The starting design is a helical minibinder of 79 residues. Its target is a transport-associated OB type 2 domain-containing protein from Yersiniaceae.

Target sequence: MRDDIQFTLQPSSGAQSYGRGDTVRLTTANLRHEYQIDVSILFREGNVFHGSVIAAAPRLDIPLKAWEINPGEEVVFRKENIAKALPGAR

Starting design: MPALRVFKDILANPDAPLSDIKMYIHNITLLSAKISDNEKLIDKVFYLNDLAYKSKDKEEAKRLGREFAKIVEEILAEQ

The two are predicted to dock like this:
Amino acid sequence: MRDDIQFTLQPSSGAQSYGRGDTVRLTTANLRHEYQIDVSILFREGNVFHGSVIAAAPRLDIPLKAWEINPGEEVVFRKENIAKALPGAR
Amino acid sequence: MPALRVFKDILANPDAPLSDIKMYIHNITLLSAKISDNEKLIDKVFYLNDLAYKSKDKEEAKRLGREFAKIVEEILAEQ
């Protein structure tokens, strides 16, 4: 589990509710490179979500060996980090 | 493979950007290569990923993506 990654804050999602099986998009804030990642939510503990990375894309085209986050890793994040939900993922 | 289910929804979404199609083809290619020893199928997957990477046309990328998904289904069926 990666609890060392921080994500950017996103415009308010309002009353949007997210749960297990939803896929959400995050942007990393504290890594050497900026990554867009899509994460499947596993569970929630209060305001903290736990999810599994299903896809990652660095903003710059960098070699795979240099990637700091990869599919299959688990991350922790907050509702305020969610840029959008991707439809139909369960 | 959760990424494949999301990818199929991306292909069905007329508003999905070309970049999302490319992102998922690339990531699914990497995942497929980790789970399969079938060089023929993996070669096809890498070939389609290369074509999608070079594509600048969303409808072409969607067509490539549909073909790509069929091959990934074959890989998963062998597991």
């Amino acid at each position: 589990m990666r609890d060392d990654i921080q994500f950017t804050l996103q415009p308010s999602s309002g009353a949007q509710s997210y749960g297990r099986g939803d896929t959400v998009r995050l942007t990393t804030a504290n890594l050497r490179h900026e990554y867009q990642i899509d994460v499947s939510i596993l569970f929630r503990e209060g305001n903290v979500f736990h999810g599994s990375v299903i896809a990652a894309a660095p903003r710059l085209d960098i070699p795979l060996k240099a990637w700091e986050i990869n599919p299959g890793e688990e991350v922790v994040f907050r509702k305020e980090n969610i840029a959008k939900a991707l439809p139909g993922a369960r | 493979m959760p990424a494949l289910r999301v990818f199929k929804d991306i292909l069905a979404n007329p508003d999905a950007p070309l970049s999302d199609i490319k992102m998922y083809i690339h990531n699914i290619t990497l995942l497929s290569a980790k789970i399969s020893d079938n060089e023929k199928l993996i070669d096809k997957v890498f070939y389609l990923n290369d074509l999608a990477y070079k594509s600048k046309d969303k409808e072409e990328a969607k067509r490539l993506g549909r073909e790509f998904a069929k091959i990934v289904e074959e890989i998963l069926a062998e597991q």

All structures and binding outcomes here are computed predictions rather than measurements.

Binder helix 2 forms most of the interface. Its M23, Y24 and N27 lie across a target strand running from I54 through A55 and A56 to A57. Y24 also hydrogen-bonds to target D38, and N27 to the backbone of target A56. Binder D20 forms a salt bridge with target R25, while binder H26, L30 and L31 rest against target W67, L64 and P71, respectively.

On helix 1, V6 meets target T23, I54 and A89, D9 touches target G88, and R5 hydrogen-bonds to the backbone of target R90. From helix 3, Y53 hydrogen-bonds to target D61. Each variant is built on, and compared with, the best design so far, called the baseline.

## Variant 1

When V6I, M23L and N27M are introduced, the predicted complex is far weaker. The binder cannot be placed reliably, so only the old contacts offer clues. V6I adds bulk beside target I54, M23L puts a branched side chain over the target's alanines, and N27M removes the amide beside target A56. Any of these could contribute, and the starting design remains the baseline.

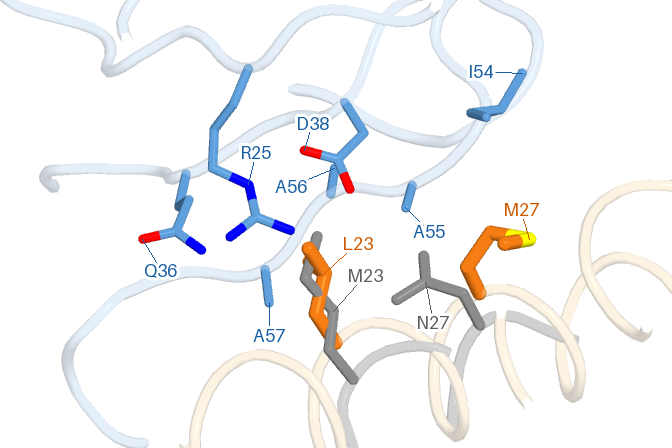
M23L and N27M near target I54 to A57, with old side chains in gray, new ones in orange and target residues in blue. Each close-up shows one of several predicted models, with close polar atoms joined by dashes; only those that persist from model to model count as bonds in the text.

## Variant 2

Modelling of N27L with Y53F places the variant far below the baseline, with no dependable binding geometry. Both mutations roughly preserve size while removing a polar group. The hydrogen bonds to target A56 and D61 may therefore matter, although their contributions cannot be separated.

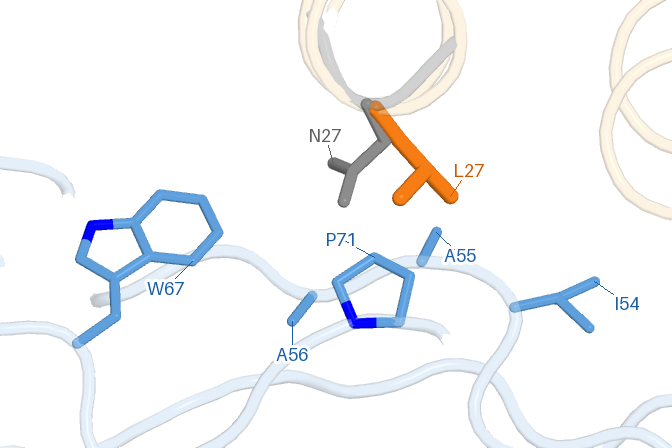
N27L near target A55, A56 and P71, with the variant laid onto the earlier design's pose.

## Variant 3

A3L with L30E is expected to weaken the complex greatly. Binder A3 only grazes target I54, whereas L30 sits against target L64. The variant's position is uncertain, but a charged glutamate beside that leucine is a plausible liability, since it would shed water without gaining a polar partner.

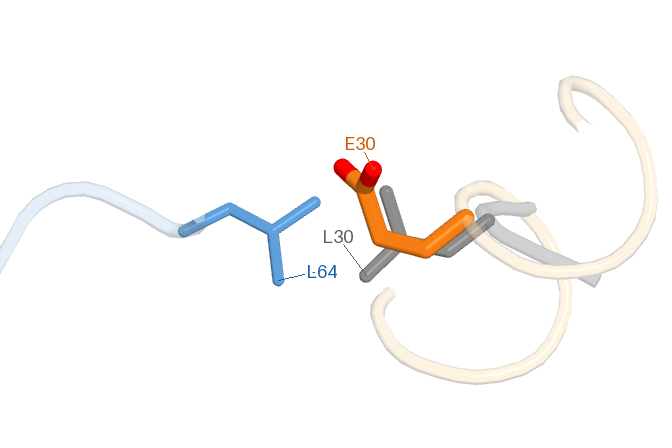
L30E beside target L64.

## Variant 4

The binder bearing R5D and A33K is predicted to outperform the baseline. Position 5 gives up its hydrogen bond to the target R90 backbone and finds no lasting replacement, while position 33 has no persistent contact before or after. The contacts do not explain the gain, though aspartate near the start of a helix can stabilize it. Both mutations are carried forward.

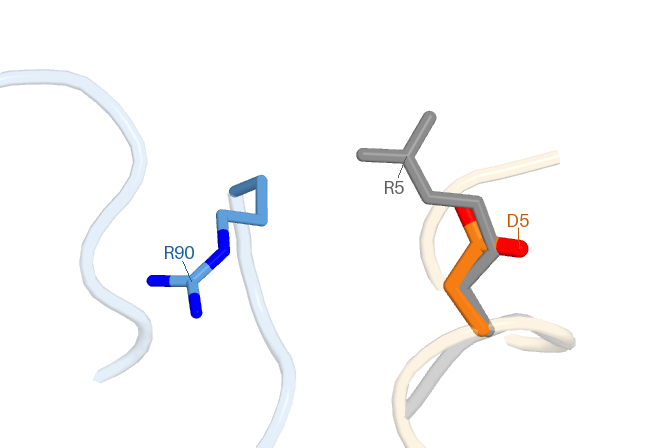
R5D beside target R90.

## Variant 5

The D9F, N27V and Y53K variant is predicted to bind less favorably than the baseline. In that baseline, binder D9 touches target P87 and hydrogen-bonds to the G88 backbone; F9 merely rests on G88. V27 keeps target A55 but loses P71 and the bond to A56, and K53 loses target D61. New contacts, binder P2 with target I54 and a salt bridge from binder D20 to target K84, apparently fail to compensate.

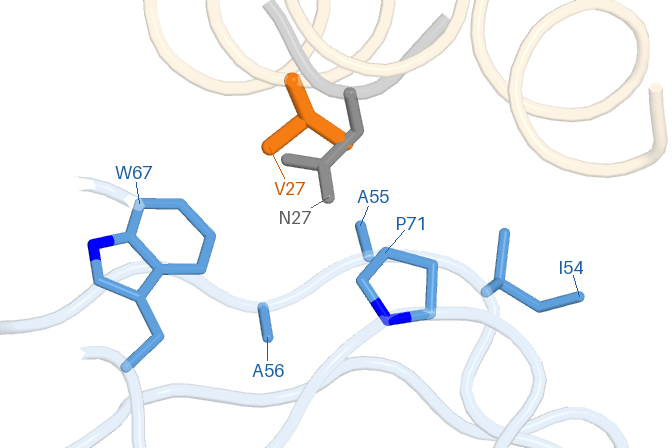
N27V near target A55, A56 and P71.

## Variant 6

With D9A, F46E and K62M, predicted binding improves on the baseline. A9 stays against target P87 but releases G88, and binder V6 loses target A89. Positions 46 and 62, on helices 3 and 4, make no stable target contact in either form. The gain is not evident from the interface and might arise within the binder, since alanine favors helices more than aspartate does. All three mutations join the baseline.

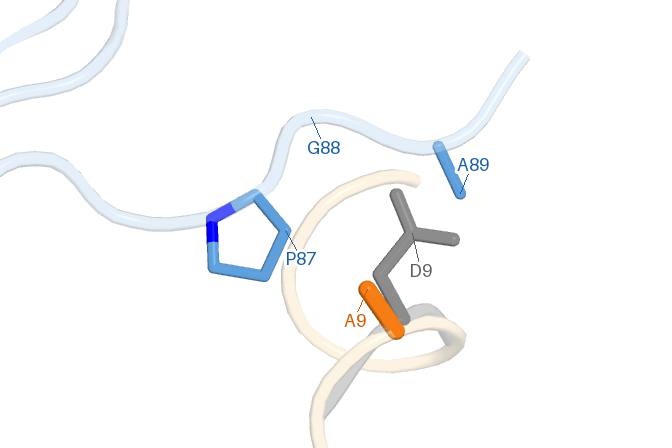
D9A near target P87, G88 and A89.

## Variant 7

When D5V, A9V and Y53H are introduced, the modelled complex is weaker. V5 only brushes target G88, and V9 reaches G88 as well as P87. H53, however, loses the hydrogen bond to target D61. Histidine may be too short to span the gap that tyrosine does, though the valines could also carry a cost.

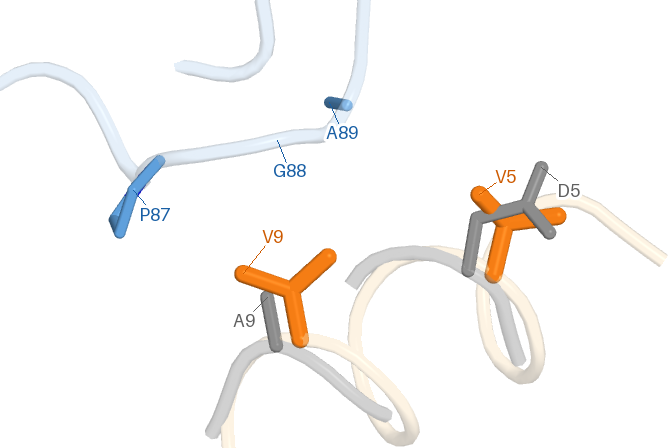
A9V and D5V near target P87, G88 and A89.

## Variant 8

The prediction for V6L with N27W falls far below the baseline. L6 retains target T23 and I54. W27 spreads onto target I54, W67 and N70, and its backbone hydrogen-bond partner changes from A56 to I54. Meanwhile, binder Y24 loses target I54. The large ring touches more of the target but appears to disturb its neighbor's fit.

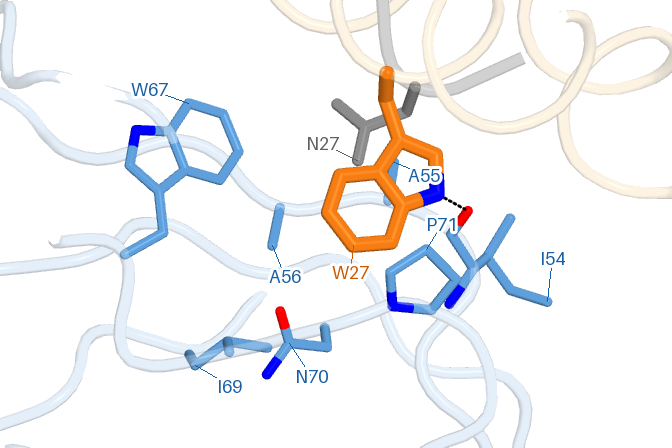
N27W among target I54, A55, A56, W67, N70 and P71.

## Variant 9

D20W with Y24N is expected to weaken the complex severely, and no reliable arrangement emerges. Tryptophan cannot form the salt bridge with target R25. Asparagine lacks the reach and aromatic surface that Y24 presents to target D38, I54 and A55. Either loss could account for the result.

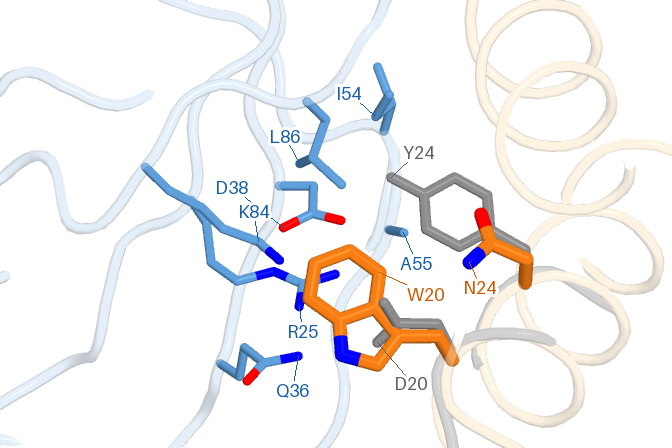
D20W and Y24N near target R25, D38 and I54, with the variant laid onto the earlier design's pose.

## Variant 10

The binder bearing V6S, A9M and Y53N is predicted to underperform the baseline by a wide margin. The small, polar S6 scarcely reaches target T23 and I54, M9 contacts target G88 in place of P87, and N53 loses target D61. Binder A3 settles against target I54, but this seems too little to offset the losses.

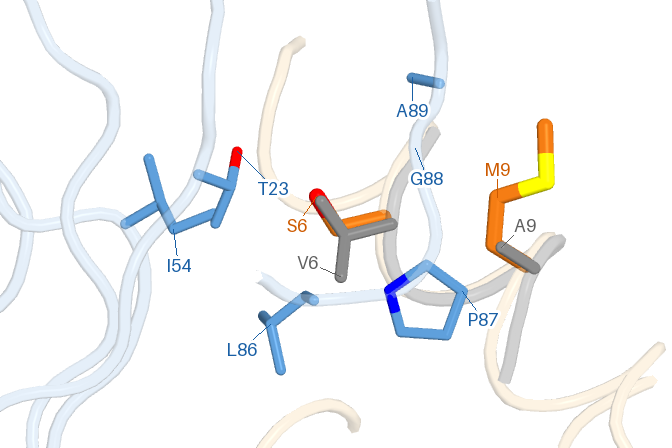
V6S and A9M near target T23, I54, P87 and G88.

## Variant 11

The V6F and N27Y variant is computed to bind far less favorably than the baseline. F6 extends to target L86, P87 and G88, while Y27 hydrogen-bonds to target D38 instead of A56. Binder A9, Y24 and L30 lose target P87, I54 and L64, respectively. The added rings seem to make their contacts by shifting the binder away from its original fit.

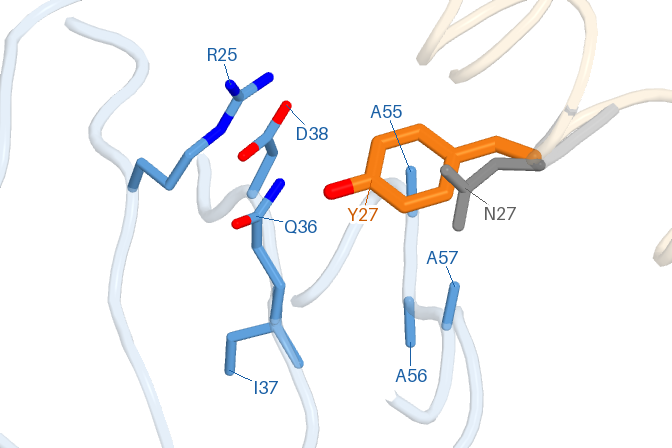
N27Y near target D38 and A55 to A57, with the old binder laid onto the new pose.

## Variant 12

With V6I and M23R, computed binding deteriorates sharply, and the binder's placement becomes uncertain. M23 covers the nonpolar methyl groups of target A55, A56 and A57, probably a poor setting for arginine's charge. V6I also appears in variant 1, however, so crowding near target T23 and I54 cannot be excluded.

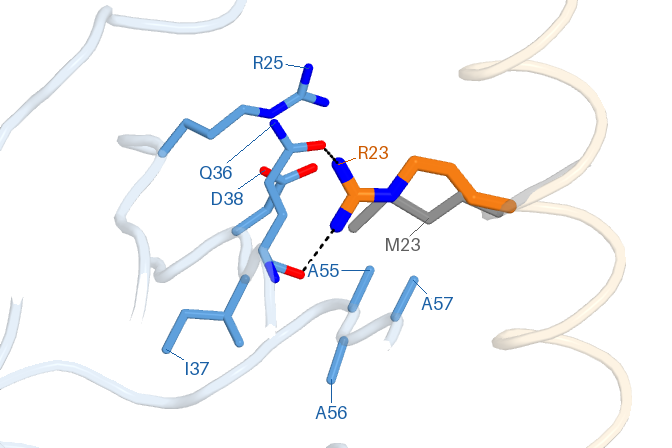
M23R near target R25, Q36 and A55 to A57.

## Variant 13

When A9M, Y24F and H26N are introduced, the predicted complex is much weaker and has no well-defined geometry. Y24F keeps the ring but deletes the hydroxyl that bonds to target D38. H26N removes a ring from beside target W67, and A9M adds bulk near target P87. The hydroxyl is a reasonable suspect, but its effect is not isolated.

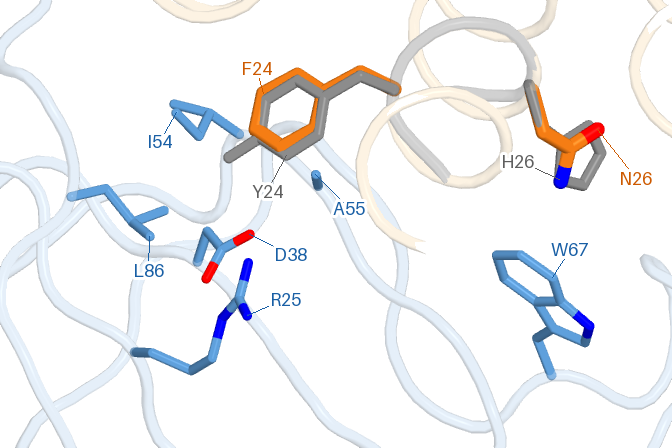
Y24F and H26N near target D38, I54, A55 and W67.

## Variant 14

Modelling of A9W with N27M puts the variant far below the baseline. W9 trades target P87 for G88. M27 keeps target A55, A56 and P71 and adds W67, but the hydrogen bond to A56 disappears, and binder Y24 again loses target I54. Extra nonpolar contact seems a poor substitute for asparagine's compact, polar fit.

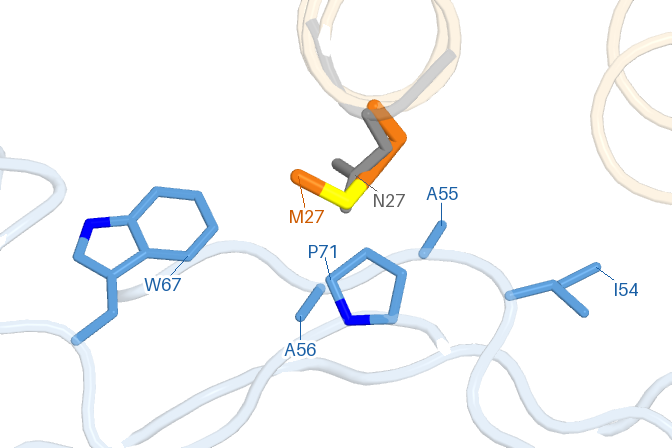
N27M near target A55, A56, W67 and P71.

## Variant 15

H26L with V72A is expected to strengthen the complex. Like histidine, L26 lies against target W67, and its wholly nonpolar side chain may suit the indole ring better. Binder A3 gains contact with target I54, and binder L30 with target P71. Position 72, on helix 4, has no sustained target contact either way, but could act through the fold. Both mutations are carried forward.

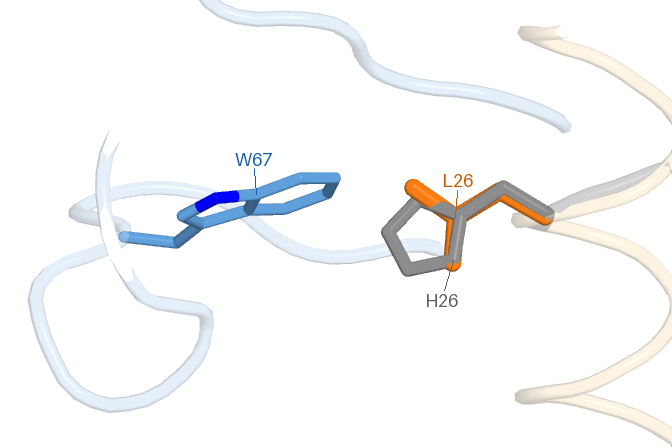
H26L beside target W67.

## Variant 16

The binder bearing P2Y, M23L and Y24K is predicted to fall far short of the baseline, and its new contacts cannot be assigned. P2 only skims target I54, whereas M23 and Y24 cover the central target strand. Lysine might in principle pair with target D38, but it cannot reproduce tyrosine's flat surface against I54 and A55. The other mutations may add to the cost.

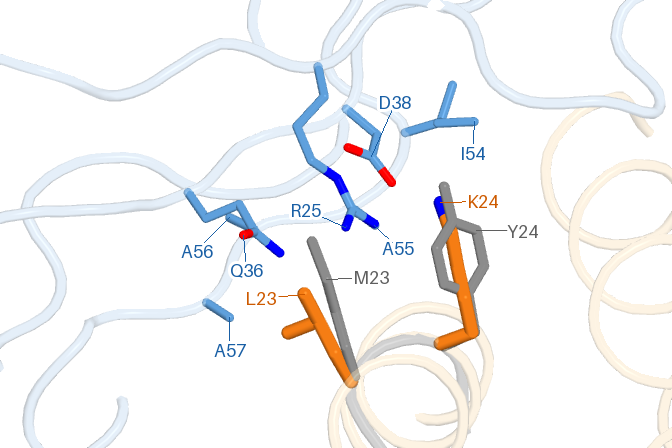
M23L and Y24K near target D38 and I54 to A57, with the variant laid onto the earlier design's pose.

## Variant 17

The V6S and M23Q variant is expected to bind less favorably than the baseline. S6 hydrogen-bonds to target T23 but gives up packing against I54. Q23 hydrogen-bonds to target Q36 and keeps A57, but leaves A55 and A56. The new polar contacts apparently do not repay the lost nonpolar ones.

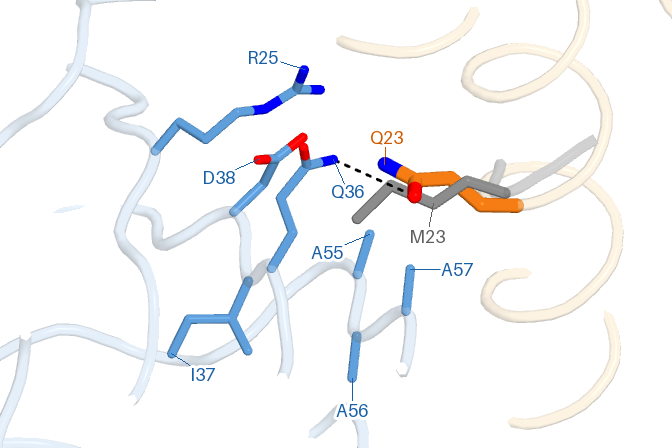
M23Q near target Q36 and A55 to A57.

## Variant 18

With N27D and L31A, predicted binding deteriorates greatly. D27 preserves asparagine's contacts, including the hydrogen bond to the target A56 backbone, while A31 no longer reaches target P71. Binder A3 and Y24 lose target I54, and V6 loses target T23, despite gains elsewhere such as a salt bridge from binder D20 to target K84. The cost may come from partly burying a charge at position 27, from shortening L31, or from both.

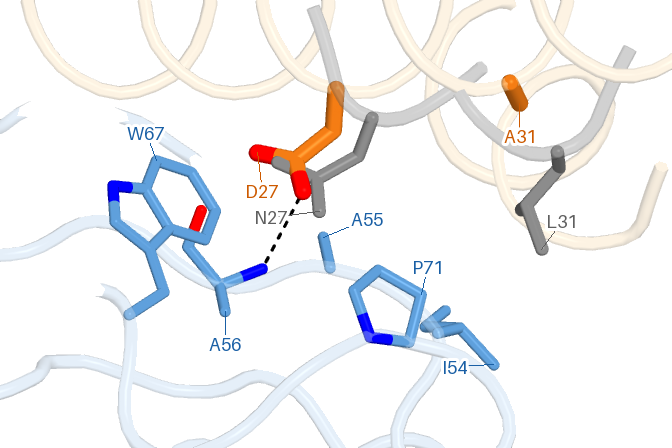
N27D and L31A near target A55, A56 and P71.

## The resulting design

The best design is variant 15, which carries R5D, D9A, H26L, A33K, F46E, K62M and V72A. Its predicted binding is far better than that of the starting design, and its interface is modelled with confidence.

Final sequence: MPALDVFKAILANPDAPLSDIKMYILNITLLSKKISDNEKLIDKVEYLNDLAYKSKDKEEAMRLGREFAKIAEEILAEQ

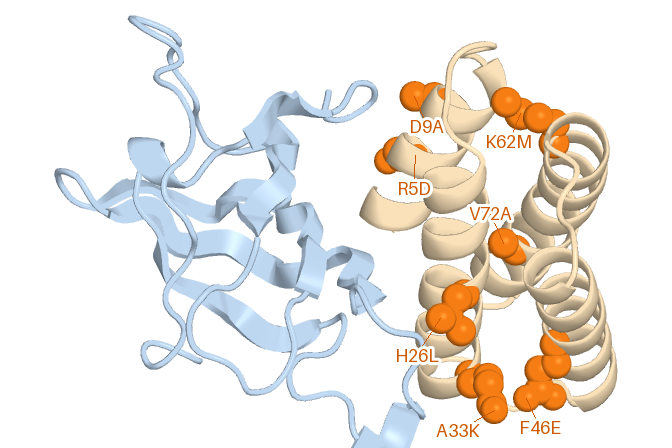
The whole final complex, with the target in pale blue, the binder in pale orange and side chains that differ from the start as orange spheres.

## What the target wants

The predictions favor a helix fitted closely across the target strand from I54 to A57. On the binder, this means a flexible, nonpolar M23 over the alanines, a Y24 whose ring packs while its hydroxyl reaches target D38, and a small, neutral N27 bonded to the target A56 backbone. Every variant that alters these positions fares worse. Wherever an N27 replacement yields a usable structure, Y24 also loses target I54, suggesting that the two positions work together.

Around this center, the favored design has a compact V6 against target T23 and I54, a small A9 against target P87, and leucines at 26, 30 and 31 against target W67, L64 and P71. Polar contacts complete the interface: binder D20 with target R25, binder K34 with the target P71 backbone, and binder Y53 with target D61.

Because the mutations come in groups, these individual preferences are inferences. The predictions argue against bulky, nonpolar or charged replacements for N27, polar side chains at 6, 23 or 30, and loss of either interface tyrosine, even when new contacts appear. They favor keeping the center intact and making changes at the rim of the interface or away from it.